# Substitutions in a nanobody modelled against a bacterial sulfotransferase family protein

The target was a bacterial sulfotransferase family protein: MSTAEPDREFLTIVTFGRSGSTALQAALNAHPHTIIRGENYNALRGLHAYVDAVAAAADRHNSGKPHHPWFGTARLDALAVLADQRRHVIAHLLRPKADTRWLGFKEVRYEIGHFADADVMTDYLLFINALLPGVRYVINVRDPQAAARSGWWREHPDAVTALERSVEHLREAAGTLADVLGPGRVALTEYEQWSADPSIGVSALKNIGFPVQEALIRESLSTHLEHGQNSERP

The starting nanobody, numbered sequentially along the chain, was: QVQLVESGGGLVRTGGSLRLSCAASGSDSPPSQWKWYRQAPGLQREWIATIYKYAPNSYASSVEGRFTGSRENEETVYLYLNNLEPEDTAVYYCEVVDYRTQESYWGQGTQVTVSS

Predicted complex (target, then binder):
């Protein structure tokens, strides 16, 4: 029997702070039937660790004897836990409306301080696909020099180097996700490009199947890059 | 500390098959992504496969269709080498990343020799 979740597509913005991601989120949310929630301190990393730990405990081979260190763990069901996590995330974190067709969230905690290794980042992003099947990734980067001049990056003595590494890791993750999941699952976007020429962002969103309307993108970016953009820090 | 042990190498004839395994121990958290590499005499180490937990495996074009990786459990993976050719002769290595430290660990390798 099919799941009770027909008609929804998932999307997540994957980036770092001071990359224009709030303007990008607002542009997506300008579209009908679309809800892209804000940051959540990368809460799904906890779910990833939880599922992996459950699977590992189930693998420890145990006995039915109550004194055994791994008593009862062979009956743990990581797939059932993942299914419960999906329902929980949709109902309580993403909170769609009845007419929501594109559902997701933005997260900026992908820079080097959170993911020092691109393979660890990519594996987490693949977990998100297992949790939210078919999720599209908008992996967004910005010139490290420009981002370093903004927000708390100005206080970081190695900001440019950290951001350069972060951009390298995000580009690598985008390539791996496209190879493994298909090129229509990933949009790699660059702030300088889409902020200067919204048609570039429109093209990238079309390529991942988002029902983008160029007029809505242009109107939203005009508002959020010129008037209401309090900071490029999310 | 993470320790990796590859095994299953040996001498086989052209067209033969082998199963390599890589077993991890000493990790504070289970490895999620595993990579296989090989190094033929006089050549640089070559990536050949990545075994994902949450996605289909990926393979280098030189081995796709002949080699198959699988996850046995959270601490062991296999690489099935089929229809082997003399060009597959190499030392085969696995690599994991410890998620907590985000450092890479390698095994000592297992020798595969394919005779004509």
């Amino acid at each position: 029997m099919s799941t009770a979740e027909p008609d929804r597509e998932f999307l997540t913005i994957v980036t770092f702070g001071r990359s224009g991601s709030t303007a990008l989120q607002a542009a997506l949310n300008a579209h009908p039937h679309t809800i892209i929630r804000g940051e959540n301190y990368n809460a799904l990393r906890g779910l990833h660790a939880y599922v992996d730990a459950v699977a590992a405990a189930a693998d420890r081979h145990n006995s039915g004897k109550p004194h055994h260190p791994w008593f009862g763990t062979a009956r743990l069901d990581a797939l059932a836990v993942l299914a419960d996590q999906r329902r929980h995330v949709i109902a309580h974190l993403l909170r769609p409306k009845a007419d929501t067709r594109w559902l997701g969230f933005k997260e900026v905690r992908y820079e080097i301080g959170h993911f020092a290794d691109a393979d660890v980042m990519t594996d987490y992003l693949l977990f998100i696909n297992a949790l939210l099947p078919g999720v599209r990734y908008v992996i967004n980067v910005r010139d490290p020099q420009a981002a370093a001049r903004s927000g708390w990056w100005r206080e970081h003595p190695d900001a440019v180097t950290a951001l350069e590494r972060s951009v390298e890791h995000l580009r690598e993750a985008a390539g791996t996700l496209a190879d493994v999941l298909g090129p229509g699952r990933v949009a790699l976007t660059e702030y300088e490009q889409w902020s200067a020429d919204p048609s570039i962002g429109v093209s990238a969103l079309k390529n991942i199947g988002f029902p983008v309307q160029e007029a809505l993108i242009r109107e939203s970016l005009s508002t959020h890059l010129e008037h209401g953009q309090n900071s490029e820090r999310p | 500390q993470v320790q990796l042990v590859e095994s299953g190498g040996g001498l086989v004839r052209t067209g033969g098959s082998l199963r390599l395994s890589c077993a991890a121990s000493g990790s504070d958290s289970p490895p999620s992504q595993w990579k296989w590499y090989r190094q033929a005499p006089g050549l640089q180490r070559e990536w050949i496969a990545t075994i994902y937990k949450y996605a289909p495996n990926s393979y280098a074009s030189s081995v796709e269709g002949r080699f198959t990786g699988s996850r046995e459990n959270e601490e062991t993976v296999y690489l099935y080498l089929n229809n082997l050719e003399p060009e597959d002769t190499a030392v085969y290595y696995c690599e994991v990343v410890d998620y907590r430290t985000q450092e890479s660990y390698w095994g000592q390798g297992t020798q595969v020799t394919v005779s004509s």

All structures and binding outcomes here were computed, not measured.

## R100F

With R100F in CDR3, predicted affinity fell far below that of the running best, then the starting design. Arg100 had made no steady contact with the target, yet the phenylalanine variant could not be placed reliably. The contacts did not explain the loss.

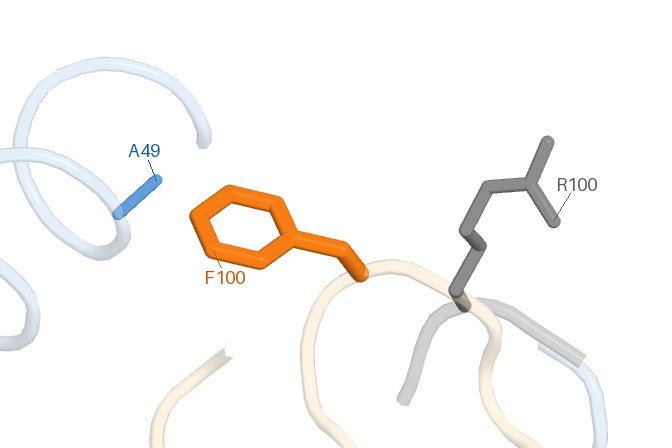
R100F near the target's Ala49, with the old side chain in gray, the new one in orange and target residues in blue. Only one of the repeated predictions is pictured each time, with dashes for its possible hydrogen bonds; only those that persist from model to model count as bonds in the text.

## P30T, Q33L and T101D

P30T and Q33L in CDR1, with T101D in CDR3, brought a decline in predicted affinity. Thr30 kept proline's contacts with the target's Asp52 and Ala56, and position 101 stayed unengaged. Leu33 lay against the target's Asp119, Val120 and Asp123 but lacked glutamine's hydrogen bond to the Asp119 backbone. The binder's Ser32 also lost its bond to Asp123. Trading polar bonds for hydrocarbon beside carboxylates may have been costly, though no substitution was isolated.

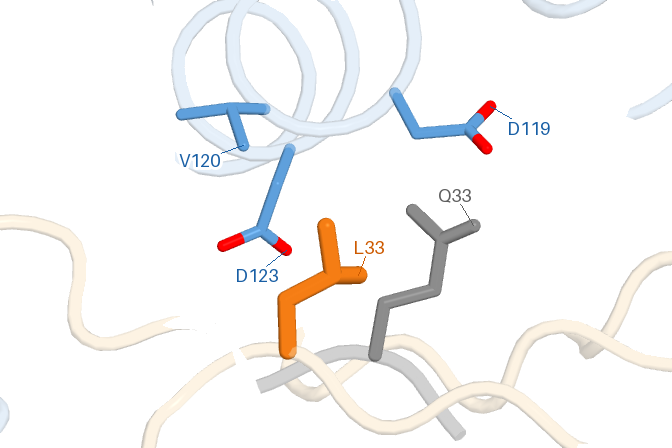
Q33L beside the target's Asp119, Val120 and Asp123.

## K53R

With K53R in CDR2, the binder was predicted to roughly match the running best. Arginine preserved lysine's packing and salt bridge with the target's Asp52, suggesting that either cation served. A new salt bridge between the binder's Glu75 and the target's Arg60 brought no evident benefit.

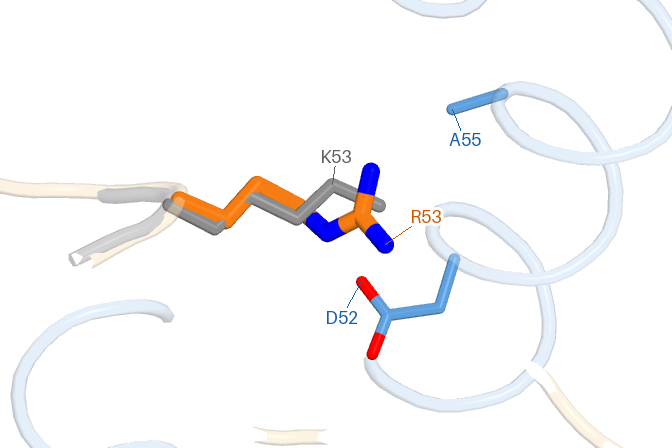
K53R with the target's Asp52 and Ala55.

## R100H

The R100H variant left computed affinity essentially unchanged. Neither residue touched the target steadily. Arginine itself therefore seemed dispensable at this CDR3 position, although phenylalanine had not been tolerated.

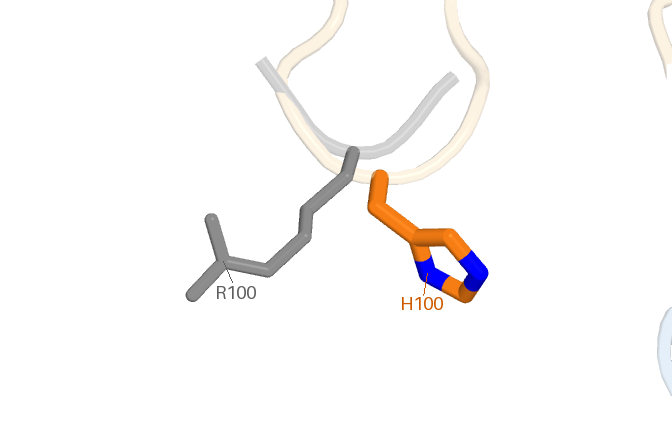
R100H, with no target residue close enough to be drawn.

## S104K

In the S104K variant, predicted recognition of the target improved, making it the running best. Ser104 in CDR3 had been unengaged, whereas the longer, cationic lysine formed salt bridges with the target's Asp117 and Asp119 and rested against the latter. This charge pairing apparently outweighed small losses nearby, including a hydrogen bond from the binder's Gln102 to the Asp117 backbone.

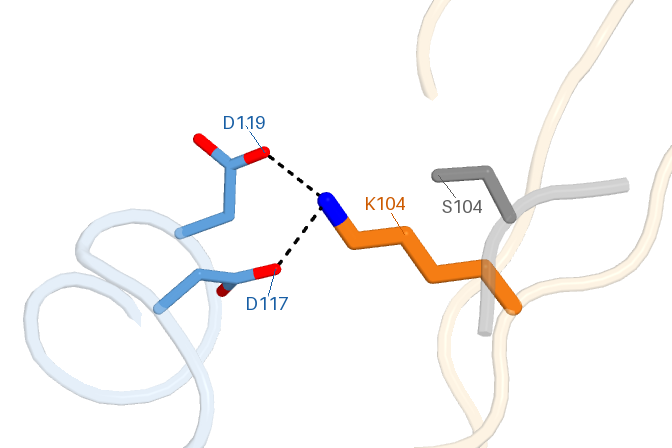
S104K with the target's Asp117 and Asp119.

## Q33K

When Q33K was introduced in CDR1, predicted affinity dropped sharply. Lys33 kept the hydrogen bond to the target's Asp119 backbone, added a salt bridge to that residue and touched Asp123, while the binder's Gln102 lost its bond to the target's His114 backbone. These contacts hardly explained so large a fall. The binder's Lys35 and Lys104 already served Asp119, so another cation may have crowded the site.

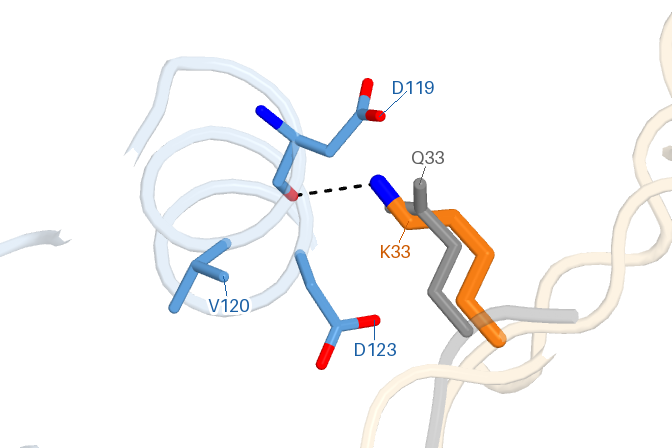
Q33K beside the target's Asp119, Val120 and Asp123.

## P30L, Y54W and V97P

P30L, Y54W and V97P, spread across the three CDRs, gave no clear departure from the running best in predicted affinity. Leu30 only grazed the target's Ala56, where proline had lain against it and Asp52, while Pro97 met the target's Val120 more fully than valine had. Trp54 retained tyrosine's hydrogen bond to the target's Asp52 and its contacts with Phe127 and Ala130, exchanging His48 and Leu126 for Val51 and Leu82. Gains and losses may have cancelled.

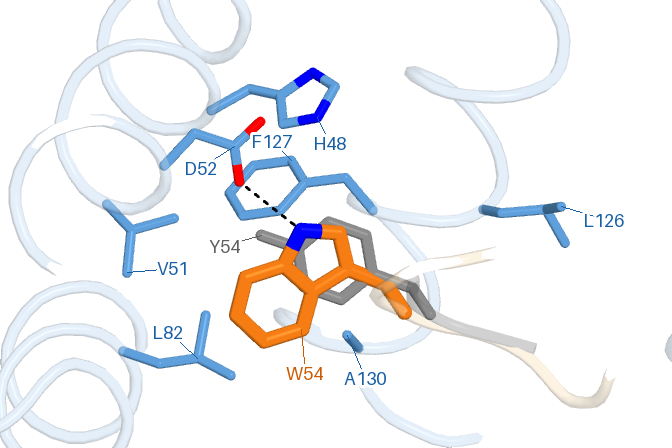
Y54W among the target's His48, Val51, Asp52, Leu82, Leu126, Phe127 and Ala130.

## Y54F

With Y54F in CDR2, the binder was predicted to underperform the running best. The ring still met the target's Phe127 and Ala130, and traded His48 and Leu126 for Val51, but without a hydroxyl it could not hydrogen-bond to Asp52. The binder's Lys53 also lost its packing against Asp52. The site appeared to favor an aromatic ring bearing a donor, as in tyrosine or tryptophan.

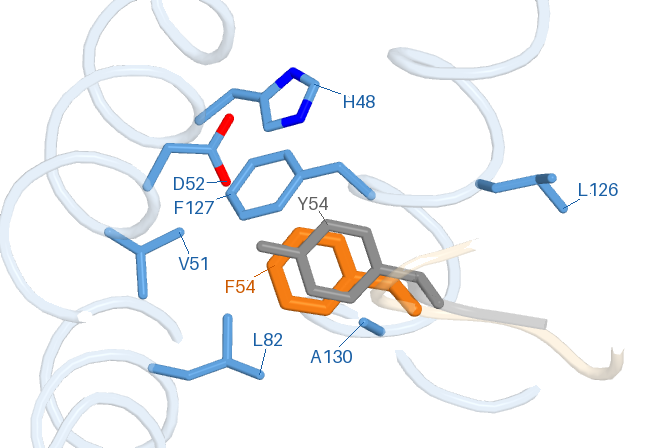
Y54F among the target's His48, Val51, Asp52, Leu126, Phe127 and Ala130.

## Y99W

The Y99W variant had about the same modelled affinity as the running best. In CDR3, Tyr99 had rested on the target's His48 and Ala49, and tryptophan kept only the Ala49 contact. The larger ring seemed to offer nothing extra.

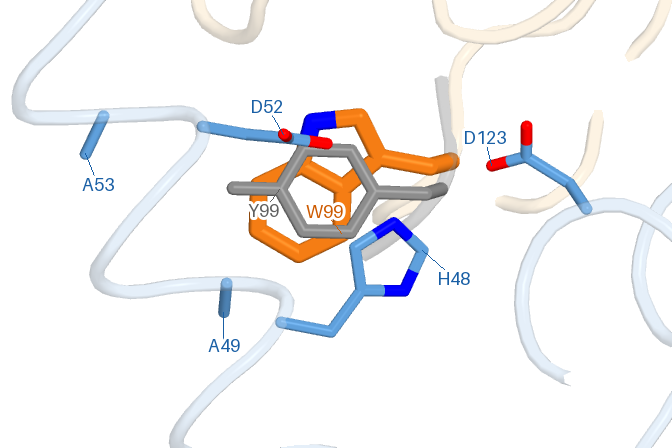
Y99W near the target's His48, Ala49, Asp52, Ala53 and Asp123.

## V97L

In the V97L variant, computed recognition improved, and it became the running best, with Lys104 retained. Val97 in CDR3 had only brushed the target's Val120, whereas leucine, one carbon longer, settled against it. Better hydrophobic contact probably accounted for the gain, despite a lost contact between the binder's framework Asn73 and the target's Asp59.

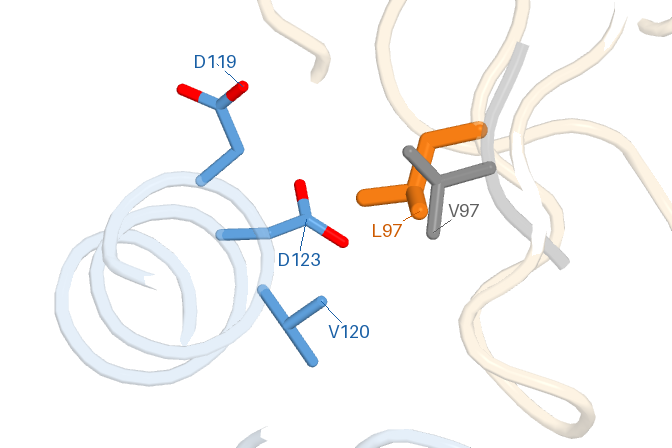
V97L with the target's Asp119, Val120 and Asp123.

## Y54E, L97E and K104P

With Y54E, L97E and K104P combined, predicted affinity fell steeply, and no dependable binding orientation emerged. The binder gave up its ring against the target's Leu126, Phe127 and Ala130, its leucine against Val120, and its salt bridges to Asp117 and Asp119. The new carboxylates were probably also repelled by this acidic surface, but the blame could not be divided.

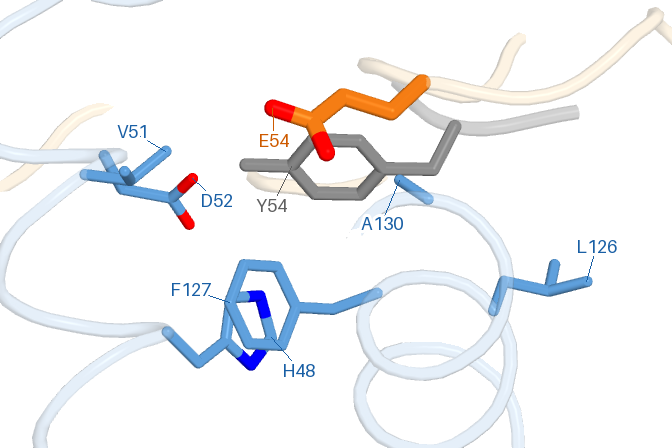
Y54E laid onto the earlier design's pose, with the target's His48, Val51, Asp52, Leu126 and Phe127.

## Y52S, P56I and K104N

Y52S and P56I in CDR2, with K104N in CDR3, produced a severe predicted decline, again without a trustworthy complex. Tyr52 had covered the target's Leu126 and Val180, which Pro56 only skimmed. Serine was presumably too small to replace that ring, and neutral asparagine could not reproduce the Lys104 salt bridges. Any of the substitutions could have contributed.

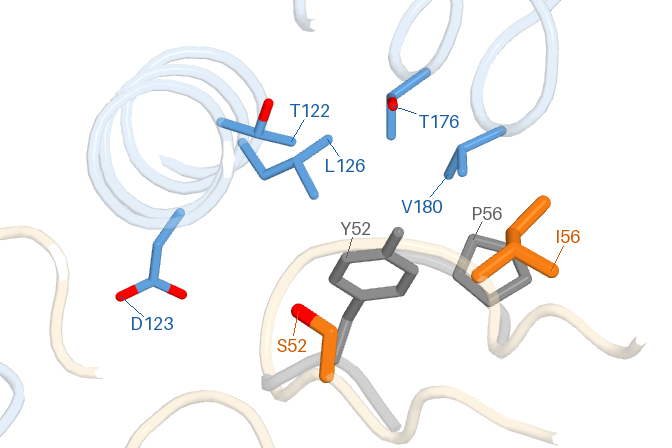
Y52S and P56I laid onto the earlier design's pose, near the target's Thr122, Asp123, Leu126, Thr176 and Val180.

## Y52W

With Y52W in CDR2, the binder appeared in the model to be about level with the running best. Tryptophan kept the contact with the target's Leu126 and exchanged Val180 for Thr122 and Thr176. Either large aromatic seemed able to cover this patch.

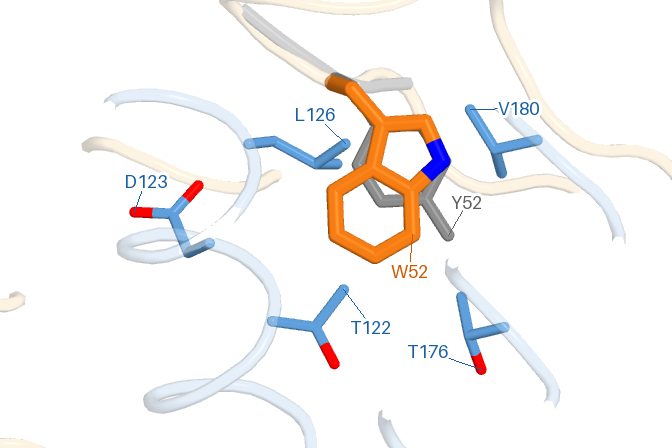
Y52W with the target's Thr122, Asp123, Leu126, Thr176 and Val180.

## Y54F, P56T and L97I

The variant carrying Y54F, P56T and L97I showed greatly decreased predicted affinity. Phe54 stayed against the target's Leu126, Phe127 and Ala130 and gained His48, but again lacked the hydrogen bond to Asp52. Thr56, like proline, scarcely reached the target's Val180, and Ile97 touched Asp119 as well as Val120. The missing bond probably contributed, but the contacts did not explain why this loss exceeded that of Y54F alone.

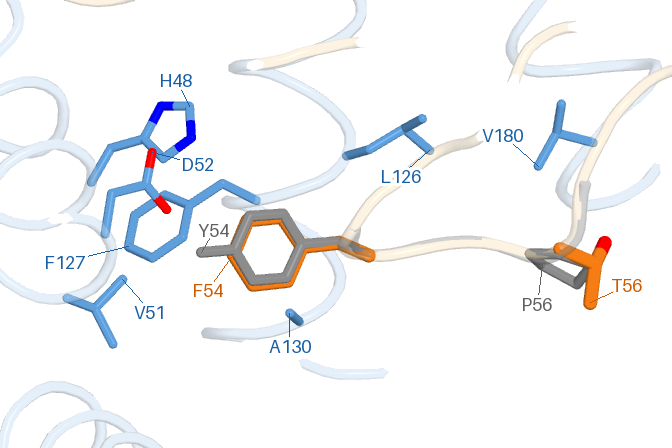
Y54F and P56T with the target's His48, Asp52, Leu126, Phe127, Ala130 and Val180.

## P30S, L97S and K104P

In the variant with P30S, L97S and K104P, predicted recognition was poorer than in the running best. Ser30 lost proline's contacts with the target's Asp52 and Ala56. Ser97 exchanged packing against the target's Val120 for a hydrogen bond to Asp117, which Pro104 merely grazed, without lysine's salt bridges. The new bond and small gains elsewhere apparently did not repay the combined losses.

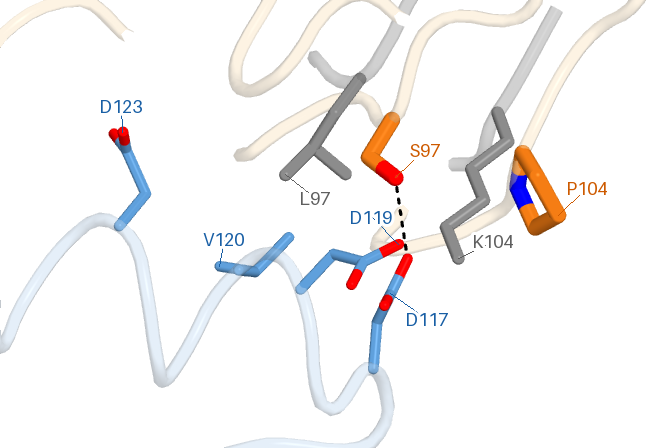
L97S and K104P with the target's Asp117, Asp119, Val120 and Asp123.

## S29Y, K53R and T101A

When S29Y, K53R and T101A were introduced together, predicted affinity rose, and all were carried forward. Positions 29 in CDR1 and 101 in CDR3 made no steady target contact before or after, and Arg53 kept the salt bridge to the target's Asp52. Elsewhere, the binder's Tyr54 gained packing against Asp52, Leu97 reached the target's Asp123, and Tyr99 hydrogen-bonded to the target's His48 backbone. The loops may have settled more favorably, but no single substitution could be credited, and K53R alone had earlier been neutral.

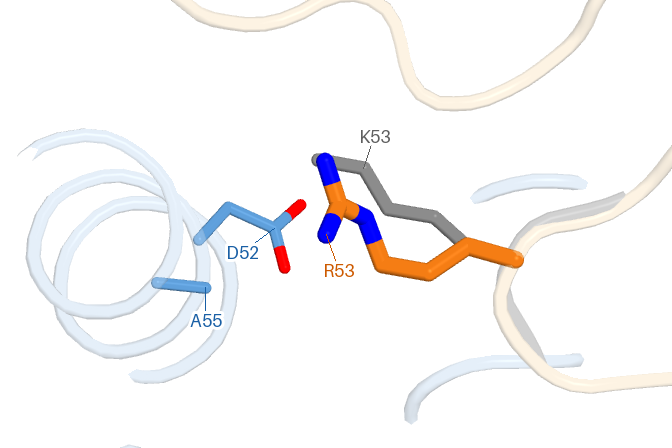
K53R with the target's Asp52 and Ala55.

## The best design and what the target favored

The best design carried S29Y, K53R, V97L, T101A and S104K. Its interface was modelled with confidence, and it was predicted to bind far better than the starting nanobody.

Its sequence was: QVQLVESGGGLVRTGGSLRLSCAASGSDYPPSQWKWYRQAPGLQREWIATIYRYAPNSYASSVEGRFTGSRENEETVYLYLNNLEPEDTAVYYCEVLDYRAQEKYWGQGTQVTVSS

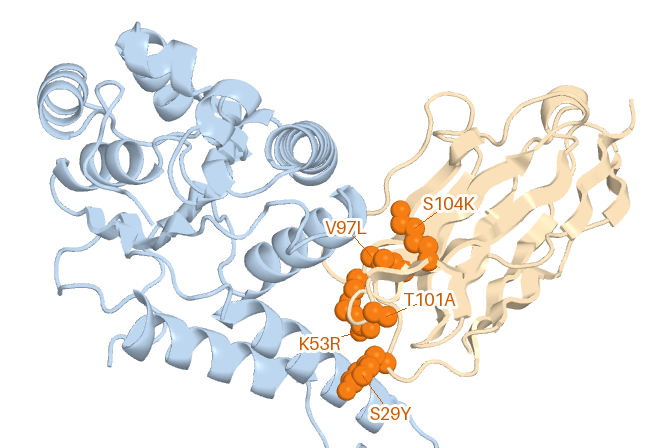
The final complex, with the target in pale blue, the binder in pale orange and side chains that differ from the start as orange spheres.

The predictions favored a binder that paired the target's aspartates and covered the hydrophobic patches between them. Binder position 104 suited lysine, reaching the target's Asp117 and Asp119, while position 53 took lysine or arginine against Asp52. Position 54 favored an aromatic hydrogen-bond donor that could reach Asp52 while lying on Phe127 and Ala130. Position 52 suited tyrosine or tryptophan over Leu126, and position 97 favored leucine against Val120. Around these, the binder's Ser32 bonded to the target's Asp123, Gln33 and Lys35 engaged Asp119, Tyr99 lay on His48 and Ala49, and Gln102 bonded to the backbone of His114 and Ala116.

The predictions disfavored lysine at binder position 33, despite its added salt bridge, and phenylalanine at 54 or 100. Combinations that removed Lys104 while shrinking or acidifying the hydrophobic anchors also fared poorly.